A minibinder against a putative thioesterase

The target was a protein from Gammaproteobacteria that contains a putative thioesterase domain. The site on it consisted of an exposed strand, the helical surface beside it and several surrounding loops.

The target sequence: MRQDMPALQGIGVDCLHLSQDHVRLAAPLARNQNDKQTAFAGSLTALGMLCGWALTQRTAAGVDAAAQCAIFDVQTRFRQPVRGDLMAEVRCEHPAIARLRADLQSGRKARWTLDIQVGSNDCPDAVQLRAAYAAWLPDRS

The starting design, a 93-residue minibinder: GITVRNYTVTLRLSDGEEVTISLTQTIDEDANEIVIDLTEEGSDFRMDLTLIFEDADIDSFTIEDIKGLVAAAYEYYTGDGNYLVEVTVEENN

Co-folded model of the target and the binder:
Amino acid sequence: MRQDMPALQGIGVDCLHLSQDHVRLAAPLARNQNDKQTAFAGSLTALGMLCGWALTQRTAAGVDAAAQCAIFDVQTRFRQPVRGDLMAEVRCEHPAIARLRADLQSGRKARWTLDIQVGSNDCPDAVQLRAAYAAWLPDRS
Amino acid sequence: GITVRNYTVTLRLSDGEEVTISLTQTIDEDANEIVIDLTEEGSDFRMDLTLIFEDADIDSFTIEDIKGLVAAAYEYYTGDGNYLVEVTVEENN
């Protein structure tokens, strides 16, 4: 019988919205809370990282299905405790999306920084995450 | 003050493979910040995380948070259909 910890697969991620410029993810507090019934800082950060990664991967895959992505620089500001089901949300302006796609189409490594809100439904800005992502096409010289 | 701790994180994947990540945790109590640097020997995997605590308690950041962060960082980095089945963390002396 498998026992899940607050590792990534134990977080219980649900995708509420995924479009070309917007991603919204959720996860249950019950699987991601400490003894004080607040969300683990690690789960909040992981959910936010995944949220920005999903937008980056979707954008890069639209240029080439073989595109790869990585996160490499993350700042997470925990402004207040989270006491409800976890939510993460990222939006990106269309000019920034176009620039990322253009860099990939030119064969360069593309990079952008996303601002991701993480929290709960009643406090959606409890955690502010700013994360840098890179995308590239494998086997290019 | 500044406190630095080093950990070895072992990840076990669904195919039975084990991966070892070096983790350095730097705690700056005056700035209420934790910086975590992740690297893997023999790989180009690398990530830095800066955690800043305002009205949240920095002491609420525990070993379980480290496990979750490393799992998230590594699983999405590889993207190869394997997933993590176990994460262990040991502090280096």

Structures and binding effects alike were computed, and none was measured.

At the start, the binder's fourth strand ran along the target's strand, making backbone hydrogen bonds with Phe72, Val74, Thr76 and Phe78. The binder's first helix lay across the target's helical surface, from Ala41 to Trp53. Each step made substitutions in the best binder so far, the working design, and was judged against it.

The first step put tryptophan in place of Leu49 and leucine in place of Asp55, and was predicted to lower affinity sharply. Leu49 had rested on target Val74, and Asp55 had met target Arg79 and Gln80. The variant could not be placed reliably on the target. Tryptophan may have crowded the paired strands, but neither substitution was tested alone.

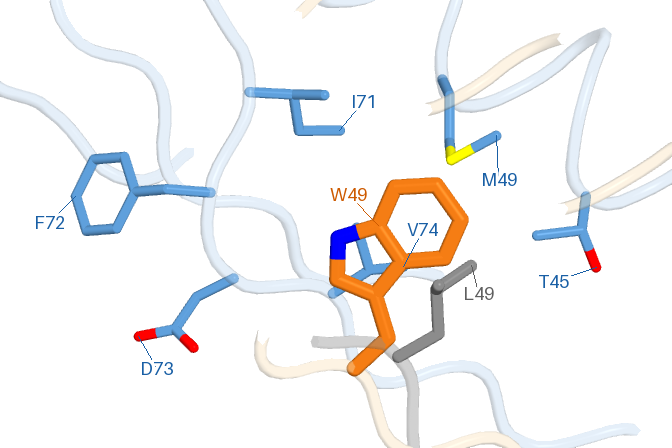
Tryptophan in place of Leu49 near target Met49, Ile71 and Val74, with the old side chain gray, the new one orange and target residues blue. In every panel, a dashed line is a polar contact in that particular model; the discussion ignores those that don't recur across predictions.

Next came alanine in place of Phe53, tyrosine in place of Glu54 and isoleucine in place of Gly68. Modelling suggested far poorer binding. Phe53 had leaned on target Phe78, Glu54 had formed salt bridges with target Arg77 and Arg79, and Gly68 had lacked a steady partner. No dependable complex emerged, perhaps because an aromatic contact and a complementary charge were removed together.

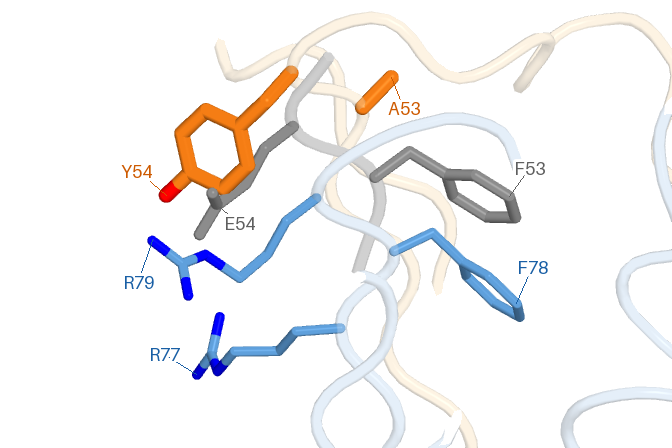
Tyrosine in place of Glu54 and alanine in place of Phe53, beside target Arg77, Phe78 and Arg79.

With valine in place of Phe53 and glutamate in place of Leu84, affinity was expected to fall. Leu84 had only grazed target Gln9, so losing the ring against target Phe78 seemed the likelier cause, although the variant's position was too uncertain to tell.

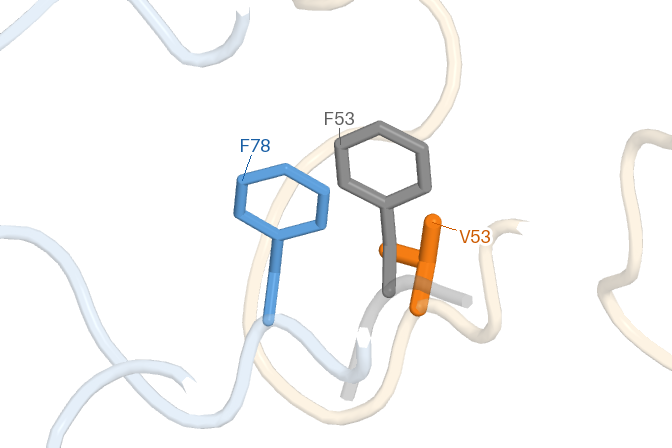
Valine in place of Phe53, beside target Phe78.

Valine in place of Met47, with proline in place of Leu84, seemed to enhance predicted affinity. On the binder's strand, methionine had reached target Met49, Ile71, Phe72 and Val74, whereas valine touched only Phe72. The proline, in a loop, made no lasting contact. The contacts did not explain the gain, though valine generally suits strands and proline can stiffen loops. Both entered the working design.

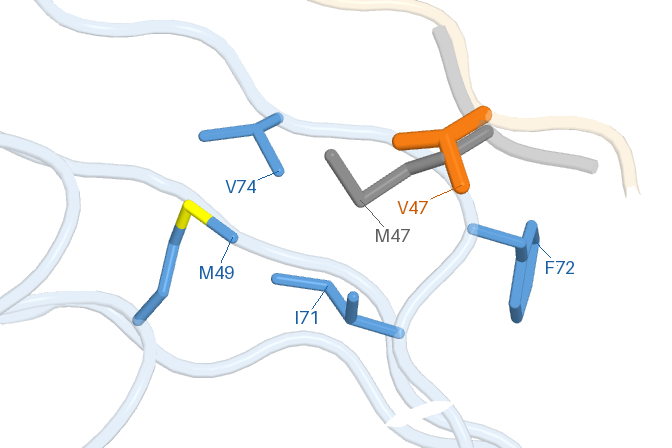
Valine in place of Met47, near target Met49, Ile71, Phe72 and Val74.

Leucine in place of Phe53 was predicted to be strongly affinity-lowering. Leucine still met target Phe78, and binder Phe61 gained a contact with target Ala41. However, binder Asp55 lost its backbone bond to target Arg79, and binder Ala56 left target Phe78 and Gln80. The flat ring may have helped to seat the loop that followed it.

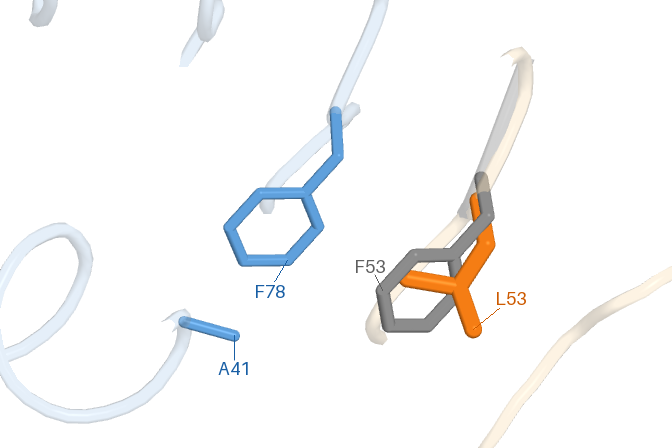
Leucine in place of Phe53, near target Ala41 and Phe78.

For valine in place of Asp65, the calculations suggested much weaker binding. This helix aspartate had hydrogen-bonded to the backbone of target Gly42. Valine lay against target Phe40 and Gly42, but its side chain could form no such bond. Contacts shifted elsewhere too, with binder Asp59 bonding to target Ala41 and binder Leu69 leaving target Gly42. The new contacts apparently could not replace the polar anchor.

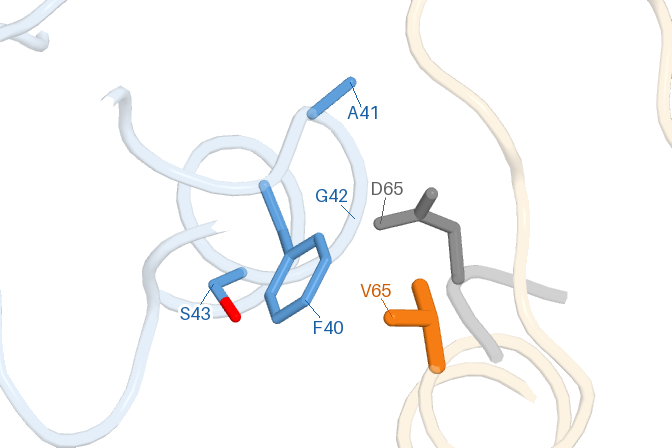
Valine in place of Asp65, beside target Phe40, Ala41, Gly42 and Ser43.

If the binder carried alanine in place of Leu51 and aspartate in place of Glu75, its affinity was expected to drop steeply. Leu51 had pressed on target Phe78, while Glu75 had reached from the helix to target Met5 and hydrogen-bonded to the backbone of target Ala7. The variant had no trustworthy placement. Either shorter side chain might have fallen out of reach of its partners.

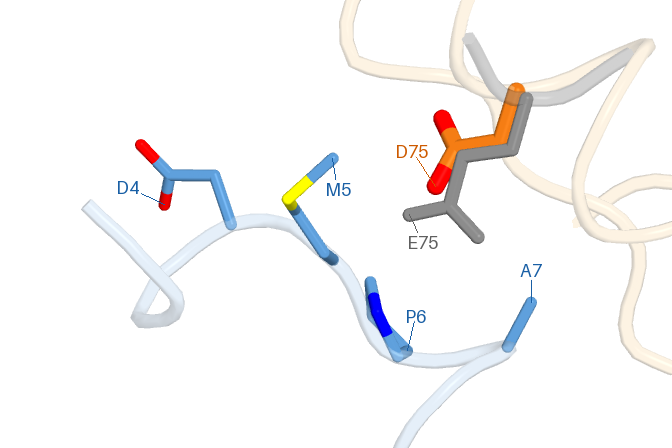
Aspartate in place of Glu75 near target Met5, Pro6 and Ala7, with the variant laid onto the earlier design's pose.

Tyrosine in place of Phe53 appeared to diminish computed affinity. Both rings sat against target Phe78, so the contacts gave no clear reason. The penalty was smaller than with leucine, which suggested that an aromatic ring was useful here but an added hydroxyl was poorly accommodated.

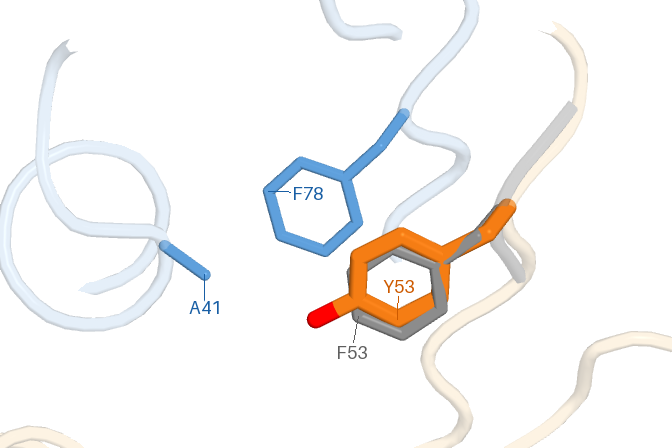
Tyrosine in place of Phe53, near target Ala41 and Phe78.

Leucine in place of Tyr76 was predicted to be affinity-enhancing. From the binder's helix, tyrosine had touched target Met5, Leu8, Met49, Leu50 and Trp53 and bonded to the backbone of target Ala46. Leucine gave up Leu8 and Ala46, kept the rest, and gained a hydrogen bond from its backbone to Trp53. A compact, nonpolar side chain may have fitted this greasy patch better. It was carried forward, even though binder Glu54 lost its salt bridge with target Arg79.

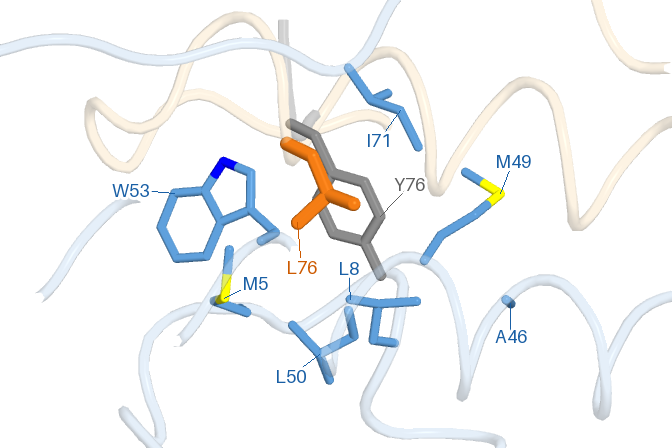
Leucine in place of Tyr76, among target Met5, Leu8, Met49, Leu50 and Trp53.

Modelling glutamine in place of Ser60 with histidine in place of Leu69 pointed to much poorer binding. Glutamine hydrogen-bonded to target Asn34, which serine had only brushed. Histidine kept leucine's contacts with target Gly42 and Thr45 but lost Ala46. Elsewhere, the binder regained a salt bridge to target Arg79 and lost one to target Lys36. A polar ring between the helices was a plausible culprit, though it was not isolated.

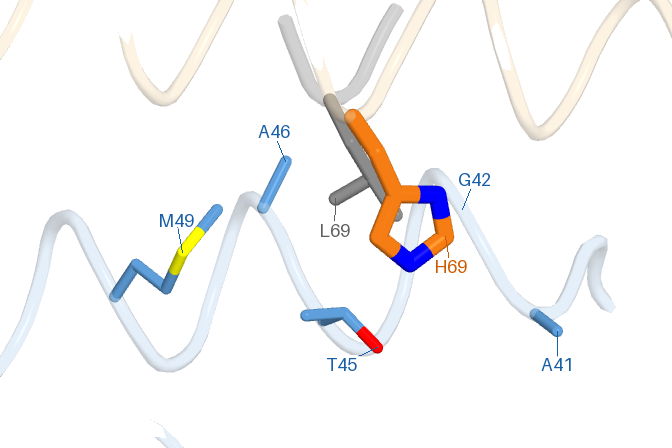
Histidine in place of Leu69, facing target Gly42, Thr45 and Ala46.

With alanine in place of Tyr83, affinity was expected to hold steady. Either residue in this binder loop touched target Pro6, so the large ring seemed dispensable. Binder Ala56 slipped off target Phe78 at no evident cost, and the working design kept its tyrosine.

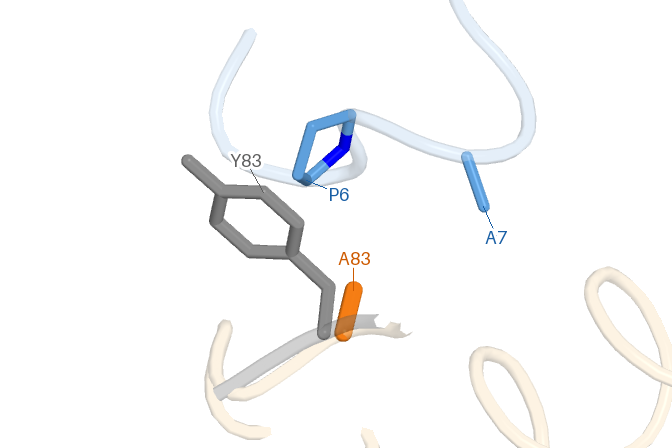
Alanine in place of Tyr83, beside target Pro6 and Ala7.

Glutamine in place of Glu54 seemed to reduce predicted affinity. Glutamine still lay against target Arg77 and Arg79 and kept the backbone bond with target Phe78, but the salt bridge to Arg77 became an ordinary hydrogen bond. Because the two side chains are nearly the same size, the missing negative charge was the likely cause.

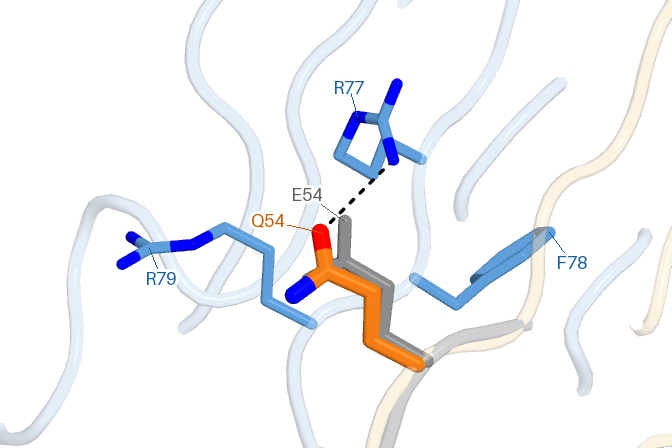
Glutamine in place of Glu54, beside target Arg77, Phe78 and Arg79.

Isoleucine in place of Gly68, this time alone, was predicted to raise affinity. Where glycine had offered no side chain, isoleucine rested on target Phe40 and Gly42. Binder Phe53 and Asp65 also picked up contacts with target Ala41, as did binder Ala72 with target Ala46. Filling a gap probably settled the helix, and the substitution was kept. In hindsight, the second step's loss more likely came from the changes at binder positions 53 and 54.

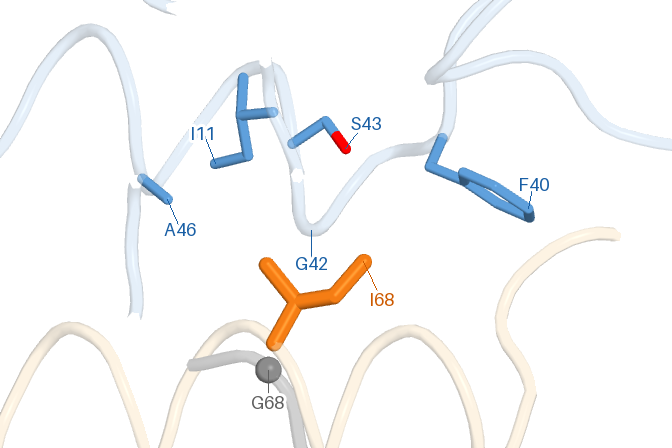
Isoleucine in place of Gly68, near target Ile11, Phe40 and Gly42.

For alanine in place of Arg46, leucine in place of Ala56 and lysine in place of Glu75, the calculations suggested essentially unchanged binding. Position 46 only skimmed target Ile71 and Phe72 either way. Leucine kept target Phe78 and traded Gln80 for Pro81, while lysine exchanged target Met5 and Ala7 for Leu8. These positions may have been tolerant, or their effects may have cancelled. None of the three was adopted.

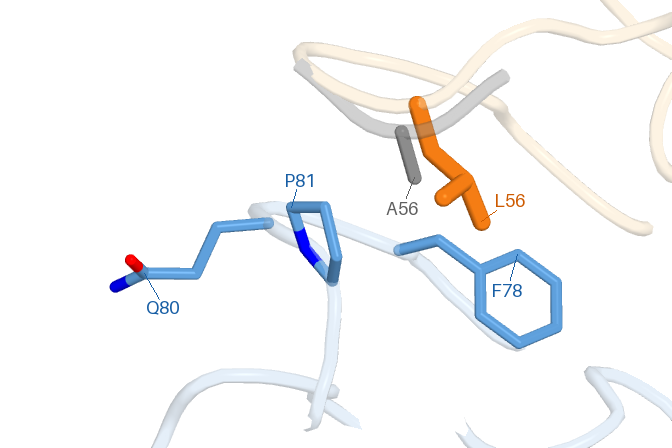
Leucine in place of Ala56, near target Phe78, Gln80 and Pro81.

If the binder carried aspartate in place of Glu64, its affinity was expected to stay about level. Both acids made only glancing contact from the helix with target Phe40, so shortening the side chain presumably gave up little. The glutamate remained.

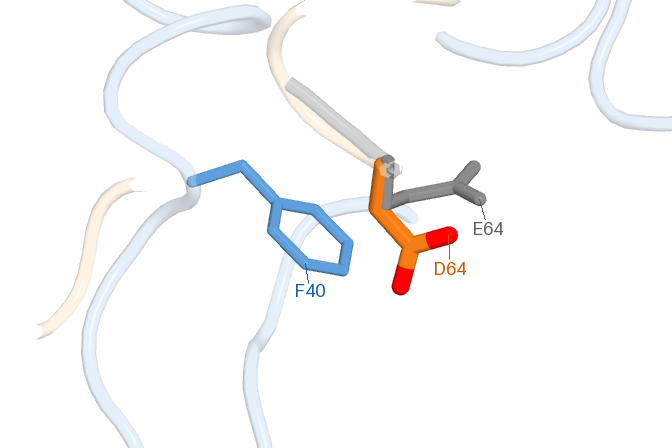
Aspartate in place of Glu64, beside target Phe40.

Isoleucine in place of Phe53, with asparagine in place of Ser60, appeared to diminish computed affinity greatly. Isoleucine held on to target Phe78 but lost Ala41, and asparagine found no steady partner. As with leucine at position 53, binder Asp55 lost its backbone bond to target Arg79, and binder Ala56 left target Phe78 and Gln80. That recurrence pointed toward the missing ring, without clearing the asparagine.

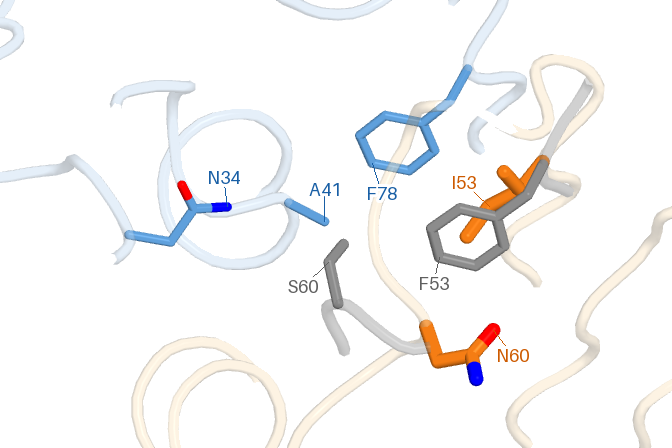
Isoleucine in place of Phe53 and asparagine in place of Ser60, near target Asn34, Ala41 and Phe78.

Arginine in place of Asp48, aspartate in place of Ser60 and proline in place of Tyr83 were together predicted to enhance affinity. Asp48 had sat close to the like charge of target Asp73, and arginine removed that pairing while keeping the backbone bonds to target Phe72 and Val74. The new aspartate formed a salt bridge with target Lys36, and the proline let go of target Pro6. Binder Leu49 also gained a contact with target Met49, and binder Leu76 a backbone bond with target Ile71. Better charge matching was a reasonable explanation, though no single substitution could be credited. All three were kept.

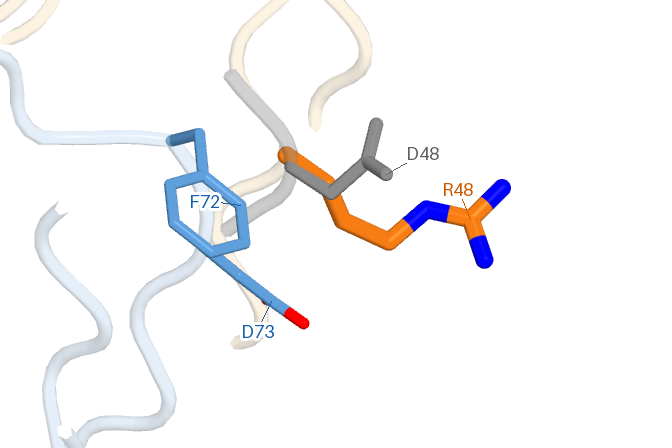
Arginine in place of Asp48, beside target Phe72 and Asp73.

That variant was the best of the series and was predicted to bind far better than the start. It differed from the start in carrying Val47, Arg48, Asp60, Ile68, Leu76, Pro83 and Pro84.

Its sequence: GITVRNYTVTLRLSDGEEVTISLTQTIDEDANEIVIDLTEEGSDFRVRLTLIFEDADIDDFTIEDIKILVAAAYELYTGDGNPPVEVTVEENN

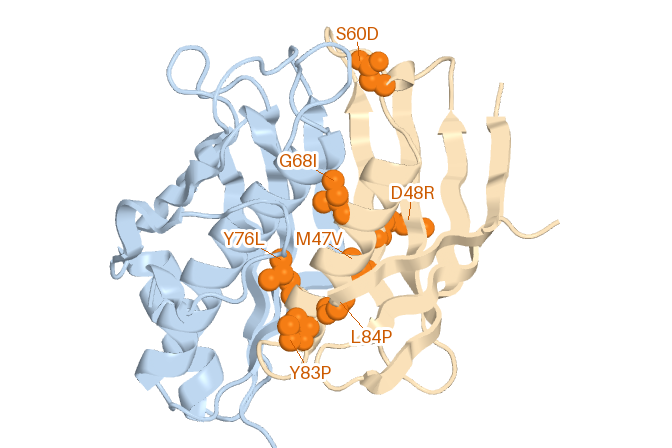
The whole final complex, with the target pale blue, the binder pale orange and the side chains that differ from the start as orange spheres.

So what did this target want from a binder? The predictions favored a strand, at binder positions 48 to 54, paired backbone to backbone with the target's, with Leu49 and Leu51 supplying nonpolar contacts. They favored phenylalanine at binder position 53, against target Phe78, and a negative charge at 54, facing target Arg77. Arginine at binder position 48 and aspartate at 60 suited the nearby target charges, although they were supported only as part of a group, as were the valine and both prolines.

On the binder's helix, the predictions favored aspartate at 65 to hydrogen-bond with the target's backbone, isoleucine at 68 against target Phe40, and leucines at 69 and 76 on the helical surface. They argued against replacing binder Phe53, even with tyrosine, and against removing the acids at 54 and 65. On the weaker evidence of combined substitutions, they also discouraged a bulky residue at binder position 49, a small one at 51 and a polar one at 69.